Q: The target is a pectinesterase inhibitor domain-containing protein from Lupinus luteus: MSLKSIICLVEEPGGAKGADLVSLGNYTIEVVFGNITNTIKLIKSLIAHSGNDPKAQSHYKECLALIGGESGSFGDIIDTQKHFEARDYYGVSTSASSVIANIEYCISGEDPEDPPYPDKSNLPRYARFIEQVVDIILVISNFLKQE

The starting design is a 67-residue minibinder: MKEYSEKIKEFKKEFEEKLKKGNPSGMFSIIARFQNLPPEDEDEYFEFLEGFIEFALKYLENLRKEK

Co-folded model of the target and the binder:
């Protein structure tokens, strides 16, 4: 192994584990984009198929705004990606937490005294997967803050 | 059966092998390849997500133990 190769290894920011963690973070963010895109498609289908149920229509239109809107989870993951690219891991934590908050509003409602919408569709399952993958981003962000 | 389902099975096999050898960079490359395949089946999509979550959590837990 050449001296130049040894020097490059020693000078690598955060070492090999740091570079792998940034790669995992980038891939995780892309998985969330896919999750949100697929969830938006599902919500639009649920709206289209709930024509005789105004309560369902109202619920799914609210979820579409919360998840698919520019101020919703879709906008928040765009901000998360920008923060991650800028190495602003505190910004990542803030915007990624907002993704989850908007998901919870869809699933559980904004009023904690009201029961959640009794959803028989796959929407809650899609939404829970978004939350789980975003939690991975939050853990990665916490690791990278300590570097 | 489906092309996507076969690639999920391939991912799981390569993931397990690279985990045994401690090659995390190779594992991220495998994950990136599956992100470019649109799911044709909800069960295959959820299976991919479960595999990704399991991999990522194991990787992060191993990092915590090494600190």
């Amino acid at each position: 192994m050449s001296l130049k190769s040894i020097i490059c290894l020693v000078e690598e920011p955060g070492g090999a584990k740091g570079a792998d963690l940034v790669s995992l973070g980038n891939y995780t963010i892309e998985v969330v984009f896919g999750n949100i895109t697929n969830t938006i498609k599902l919500i639009k289908s649920l709206i289209a198929h709930s024509g005789n149920d105004p309560k369902a229509q109202s619920h799914y239109k609210e979820c579409l705004a919360l998840i698919g809107g520019e101020s919703g989870s879709f906008g928040d993951i765009i901000d998360t990606q920008k923060h991650f690219e800028a190495r602003d891991y505190y910004g990542v934590s803030t915007s990624a937490s907002s993704v989850i908050a908007n998901i919870e509003y869809c699933i559980s409602g904004e009023d904690p005294e009201d029961p959640p919408y009794p959803d028989k569709s796959n929407l809650p399952r899609y939404a829970r997967f978004i939350e789980q993958v975003v939690d991975i981003i939050l853990v990665i962000s916490n690791f990278l803050k300590q570097e | 059966m489906k092309e996507y389902s076969e690639k999920i099975k391939e991912f799981k096999k390569e993931f397990e092998e690279k985990l045994k050898k401690g090659n995390p960079s190779g594992m991220f490359s495998i994950i990136a390849r599956f992100q470019n395949l649109p799911p044709e089946d909800e069960d295959e999509y959820f299976e991919f997500l479960e595999g990704f979550i399991e991999f990522a959590l194991k990787y992060l837990e191993n990092l915590r133990k090494e600190k």

Where do they meet?

A: On a largely helical target surface. The binder's third helix lies along target L24, F129, I136 and F143, with hydrogen bonds around N35, N38 and Y126. Its second helix touches target D20 and Y27. All structures and binding changes here are computed, not measured.

Q: Suppose the binder carries P24K. What happens to binding?

A: Little change is predicted, so the start remains the current lead. The helix 2 proline rests on target D20, while lysine only grazes target A19 in a shifted pose. The proline's contact seems dispensable.

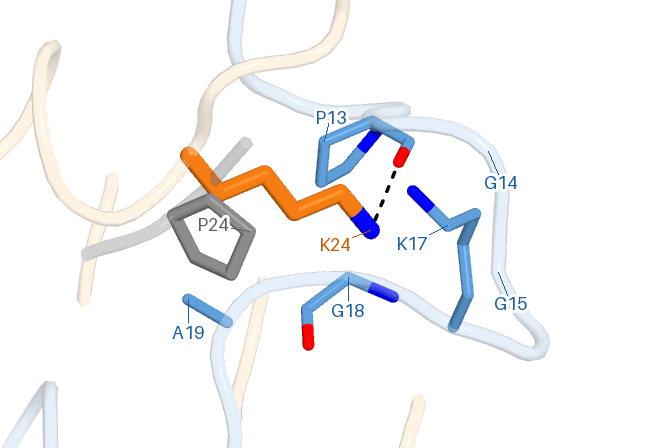
P24K near target K17 and A19, with the old binder overlaid on the new pose (old side chain gray, new orange, target blue). Throughout, dashed lines are the polar contacts of just the one model drawn; some don't hold up in repeat predictions, and the text doesn't count them.

Q: True or false: M27V costs binding.

A: False; it is predicted to gain, and becomes the current lead. Neither side chain holds a target contact from this helix 2 position. The pose shifts, bringing binder P39 against target Y126 and binder R64 against target F143, so the benefit is presumably indirect.

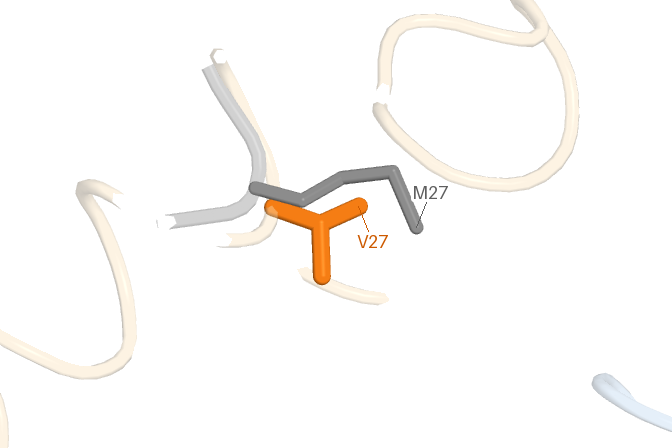
M27V, with the old binder overlaid on the new pose and no target residue close enough to draw.

Q: Should Y45S count as a gain?

A: No, it is predicted to lose binding. The helix 3 tyrosine hydrogen-bonds to target N38. Serine also has a hydroxyl, but is probably too short to deliver it, and makes no lasting contact.

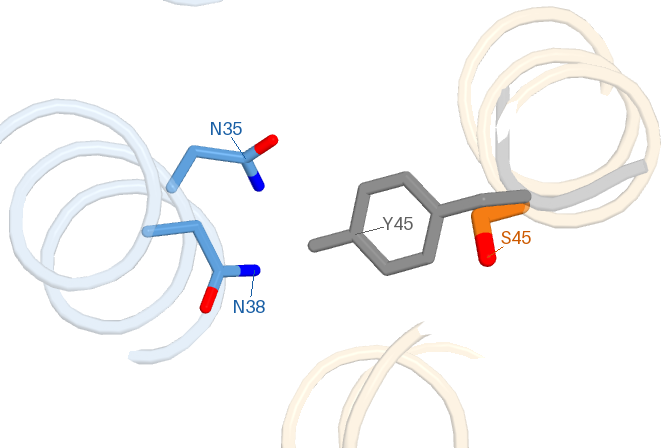
Y45S beside target N35 and N38.

Q: Does F48E compromise binding relative to the current lead?

A: Yes, in the prediction. The helix 3 phenylalanine lies against target L3, whereas glutamate only brushes the target's first residues and the pose moves. A charge may be a poor substitute for this nonpolar ring.

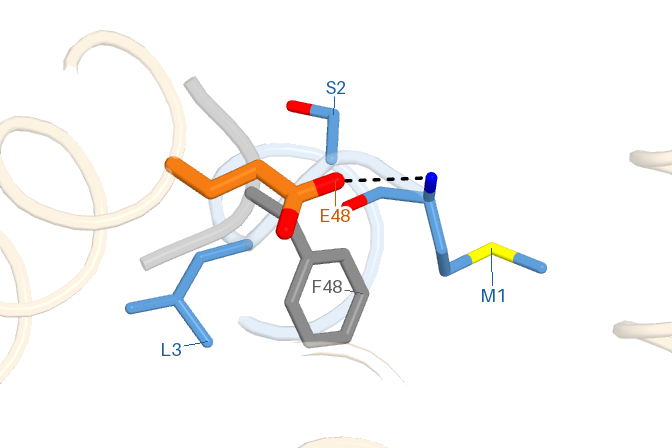
F48E near target M1, S2 and L3.

Q: What's the predicted effect of Y59Q?

A: Negative, strongly. The helix 3 tyrosine packs against target P13 and L24. With glutamine there is no reliable pose to inspect, but the broad ring plausibly helps seat the binder.

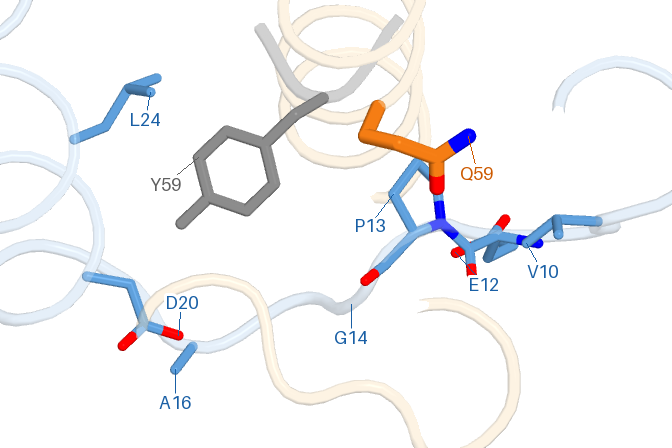
Y59Q modelled on the earlier design's pose, near target V10, P13 and L24.

Q: Suppose E16R is introduced. What follows?

A: Binding is expected to weaken. The helix 1 glutamate touches target I6, and arginine keeps no contact. Reversing the charge might also disturb the binder itself, though the contacts cannot establish that.

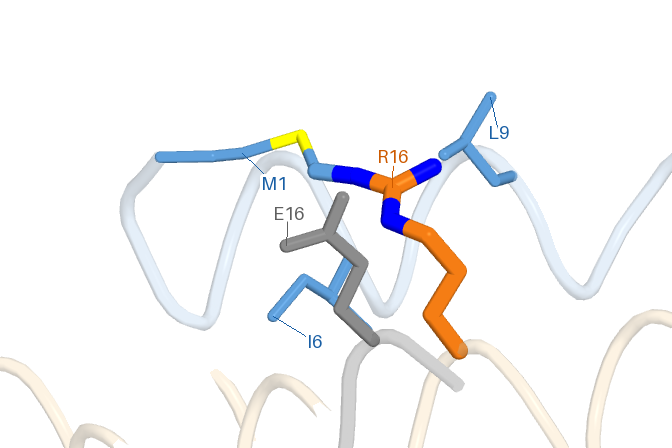
E16R near target M1, I6 and L9.

Q: True or false: L60V loses binding.

A: True, with a large predicted loss. The helix 3 leucine nestles among target L24, V139, I140 and F143. The valine design has no dependable pose. Valine is shorter and less comfortable in a helix, so it may underfill this hydrophobic patch.

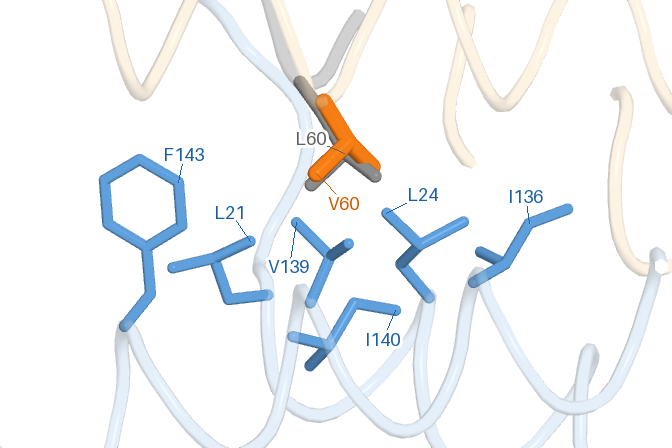
L60V among target L24, V139, I140 and F143.

Q: Is L63Y a gain-of-binding variant?

A: Yes, by prediction, and it becomes the current lead. Late in helix 3, leucine touches target L21 and F143. Tyrosine keeps both, extends to target A16 and K17, and hydrogen-bonds to target E147. A ring tipped with a hydroxyl seems well suited to a hydrophobic patch with a polar rim.

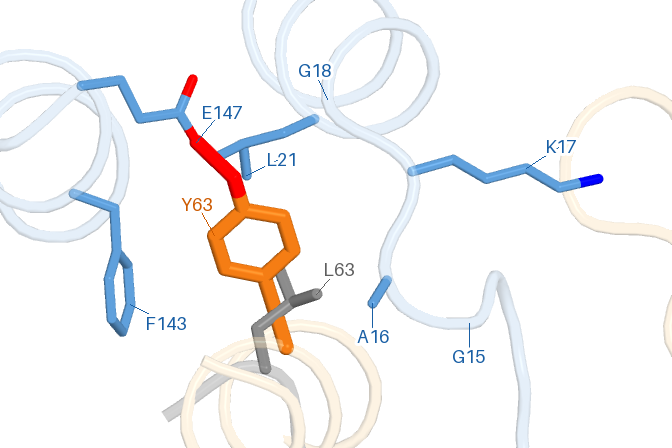
L63Y with target K17, L21, F143 and E147.

Q: Does Q35K compromise binding?

A: Yes, it is expected to. The helix 2 glutamine sits against target V31. Lysine instead forms a salt bridge with target E30 as the pose shifts. An exposed ion pair competes with water, and may not repay the lost fit.

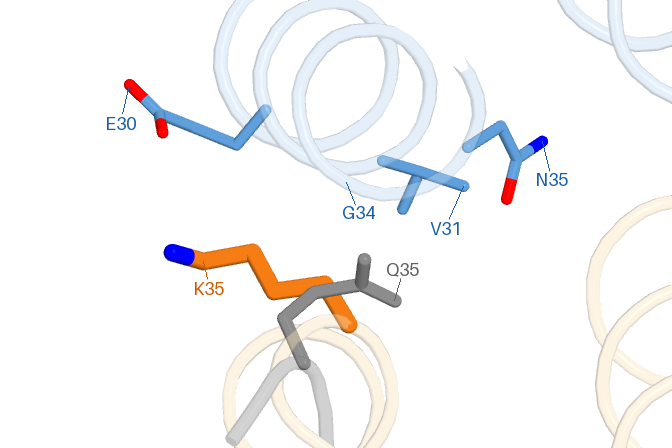
Q35K near target E30, V31 and N35.

Q: What does L49N do?

A: Negative, with a large computed drop. The helix 3 leucine packs against target F129. Asparagine keeps that contact and adds a hydrogen bond to target N35, but binder D43 loses its salt bridge to target R125, and binder F52 leaves target L24. Those losses may outweigh the new bond.

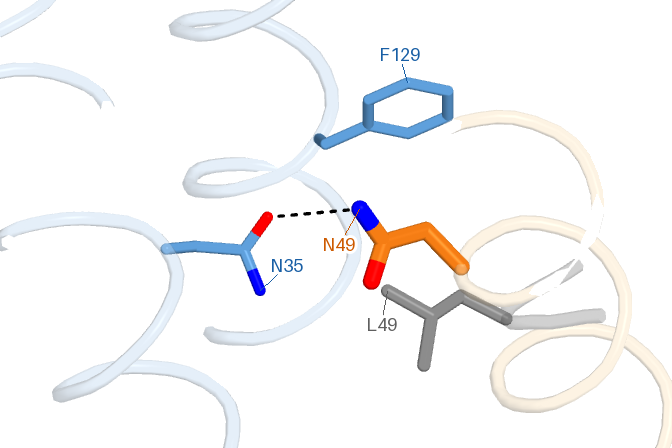
L49N beside target N35 and F129, with the old binder overlaid on the new pose.

Q: What if the binder carries E16L?

A: Its predicted binding weakens. In the current lead, the glutamate only skims target M1; leucine holds no contact and the pose moves. Both replacements remove a negative charge, but the contacts offer little explanation for either loss.

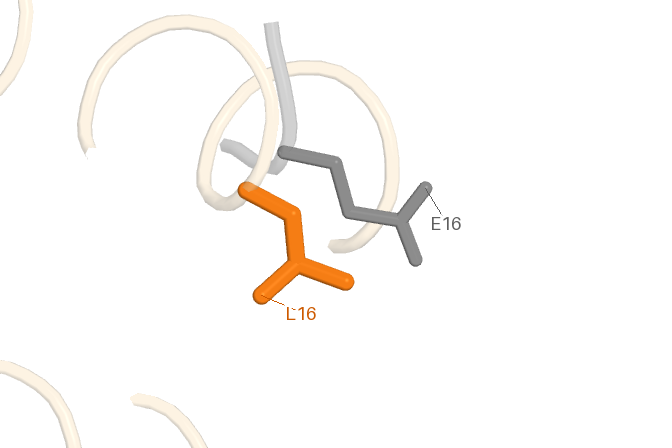
E16L, with the old binder overlaid on the new pose and no target residue close enough to draw.

Q: True or false: F48R costs binding.

A: True, as modelled. The phenylalanine now has no stable target contact, while arginine reaches target L3. However, the binder loses its salt bridge to target R125 and its hydrogen bond to target N38. Since glutamate also fares worse here, the ring may support the binder's own packing.

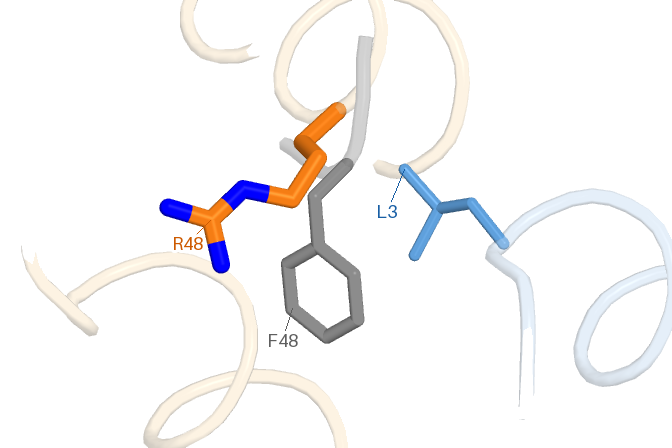
F48R beside target L3.

Q: Should Y59L count as a gain?

A: No, it is predicted to lose heavily. The tyrosine now contacts target P13, D20, L21 and L24 and hydrogen-bonds to the target backbone at K17 and L21. Leucine merely grazes target L24 in a shifted pose. Like glutamine, it apparently cannot replace tyrosine's combination of ring and hydroxyl.

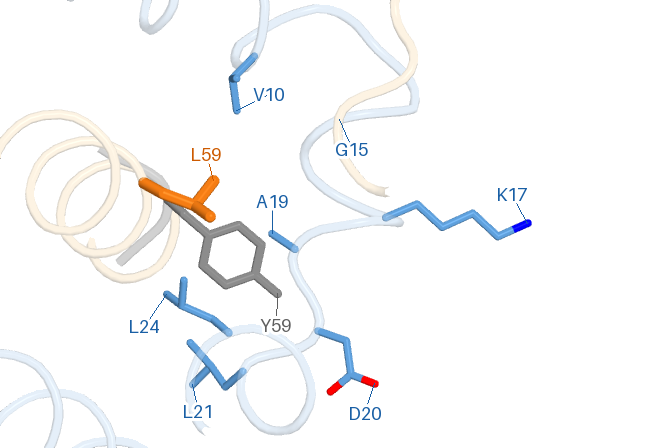
Y59L near target K17, D20, L21 and L24.

Q: Does L19A compromise binding?

A: No, it's a predicted improvement and becomes the current lead. In helix 1, leucine brushes target I6 and V10, and alanine brushes target I6 and L9. Helix 2 gains contacts: binder S29 with target Y27, binder I31 with target V31, and a hydrogen bond from binder Q35 to target N35. Although binder F52 loses contacts, the smaller side chain may let helix 2 settle better.

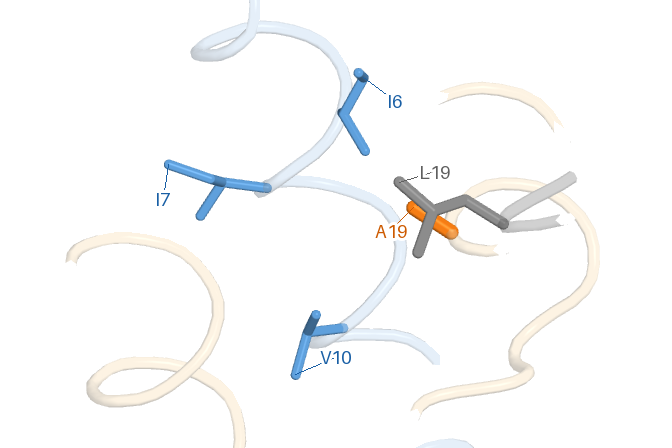
L19A near target I6, I7 and V10.

Q: With that alanine in place, what's the effect of L49N?

A: Neutral, by prediction, so the current lead keeps leucine. Both side chains touch target F129. The salt bridge to target R125 goes again, while binder Q35 gains contacts with target G34 and N38, perhaps compensating. A mutation's cost can depend on the design around it.

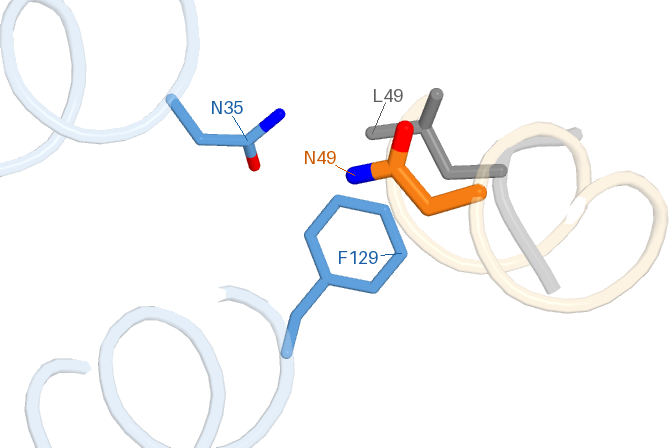
L49N beside target N35 and F129.

Q: Suppose F28N is introduced. What happens?

A: Binding is predicted to weaken sharply. The helix 2 phenylalanine lies against target L24 and Y27. Small, polar asparagine holds neither, and binder S29, I31 and Q35 lose contacts as the pose shifts. The ring appears to anchor this helix.

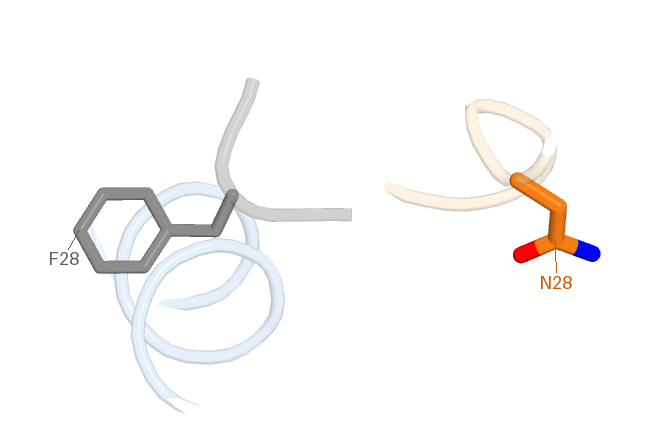
F28N, with the old binder overlaid on the new pose and no target residue close enough to draw.

Q: True or false: Q35E costs binding.

A: True, and the predicted loss is large. Glutamine packs against target V31 and hydrogen-bonds to target N35. Glutamate keeps neither contact, and binder F28 comes away as the pose moves. With lysine also worse, the position seems to prefer a neutral amide, which both donates and accepts hydrogen bonds.

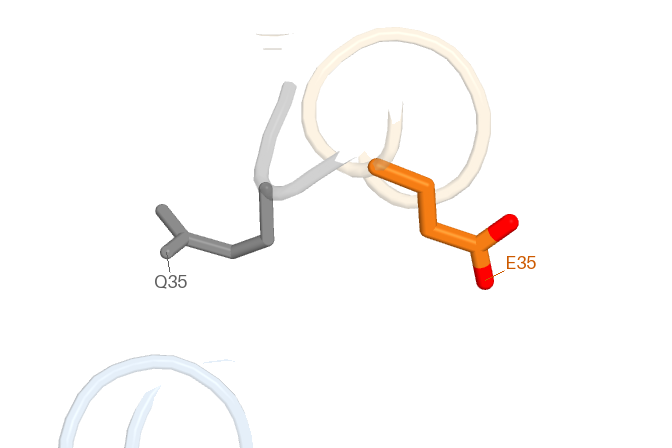
Q35E, with the old binder overlaid on the new pose and no target residue close enough to draw.

Q: Which design is best overall?

A: L19A+M27V+L63Y, predicted to bind far better than the start, with a confidently modelled interface: MKEYSEKIKEFKKEFEEKAKKGNPSGVFSIIARFQNLPPEDEDEYFEFLEGFIEFALKYLENYRKEK

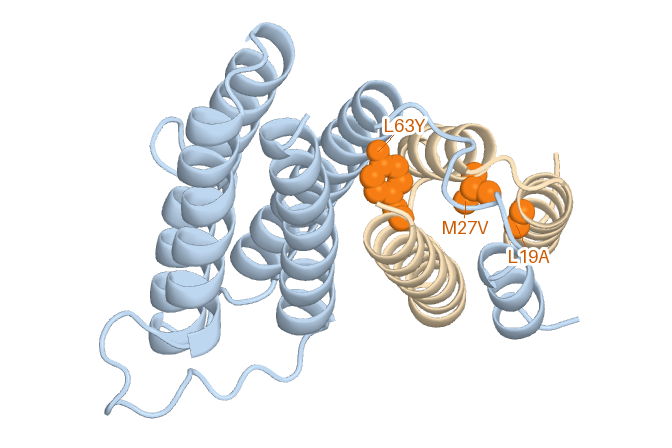
The final complex, with the target pale blue, the binder pale orange and the side chains changed from the start as orange spheres.

Q: What does this target want from a binder?

A: The predictions favor a hydrophobic core with well-placed polar groups. On the binder's third helix, that means tyrosine at 59 against target V10 and L24, leucine at 60 against target V139, I140 and F143, and tyrosine at 63 reaching target E147. Binder F46, L49 and I53 cover target F129, while binder Y45 hydrogen-bonds to target N35 and N38.

On the second helix, they favor an aromatic ring at 28 against target L24 and Y27, and neutral glutamine at 35. Alanine at binder 19 and valine at 27 appear to help indirectly.

They disfavor shrinking binder 28, 45, 59 or 60, putting a charge at 35 or 48, and replacing binder E16 with arginine or leucine. An added salt bridge or hydrogen bond is no assurance of better predicted binding when other contacts give way.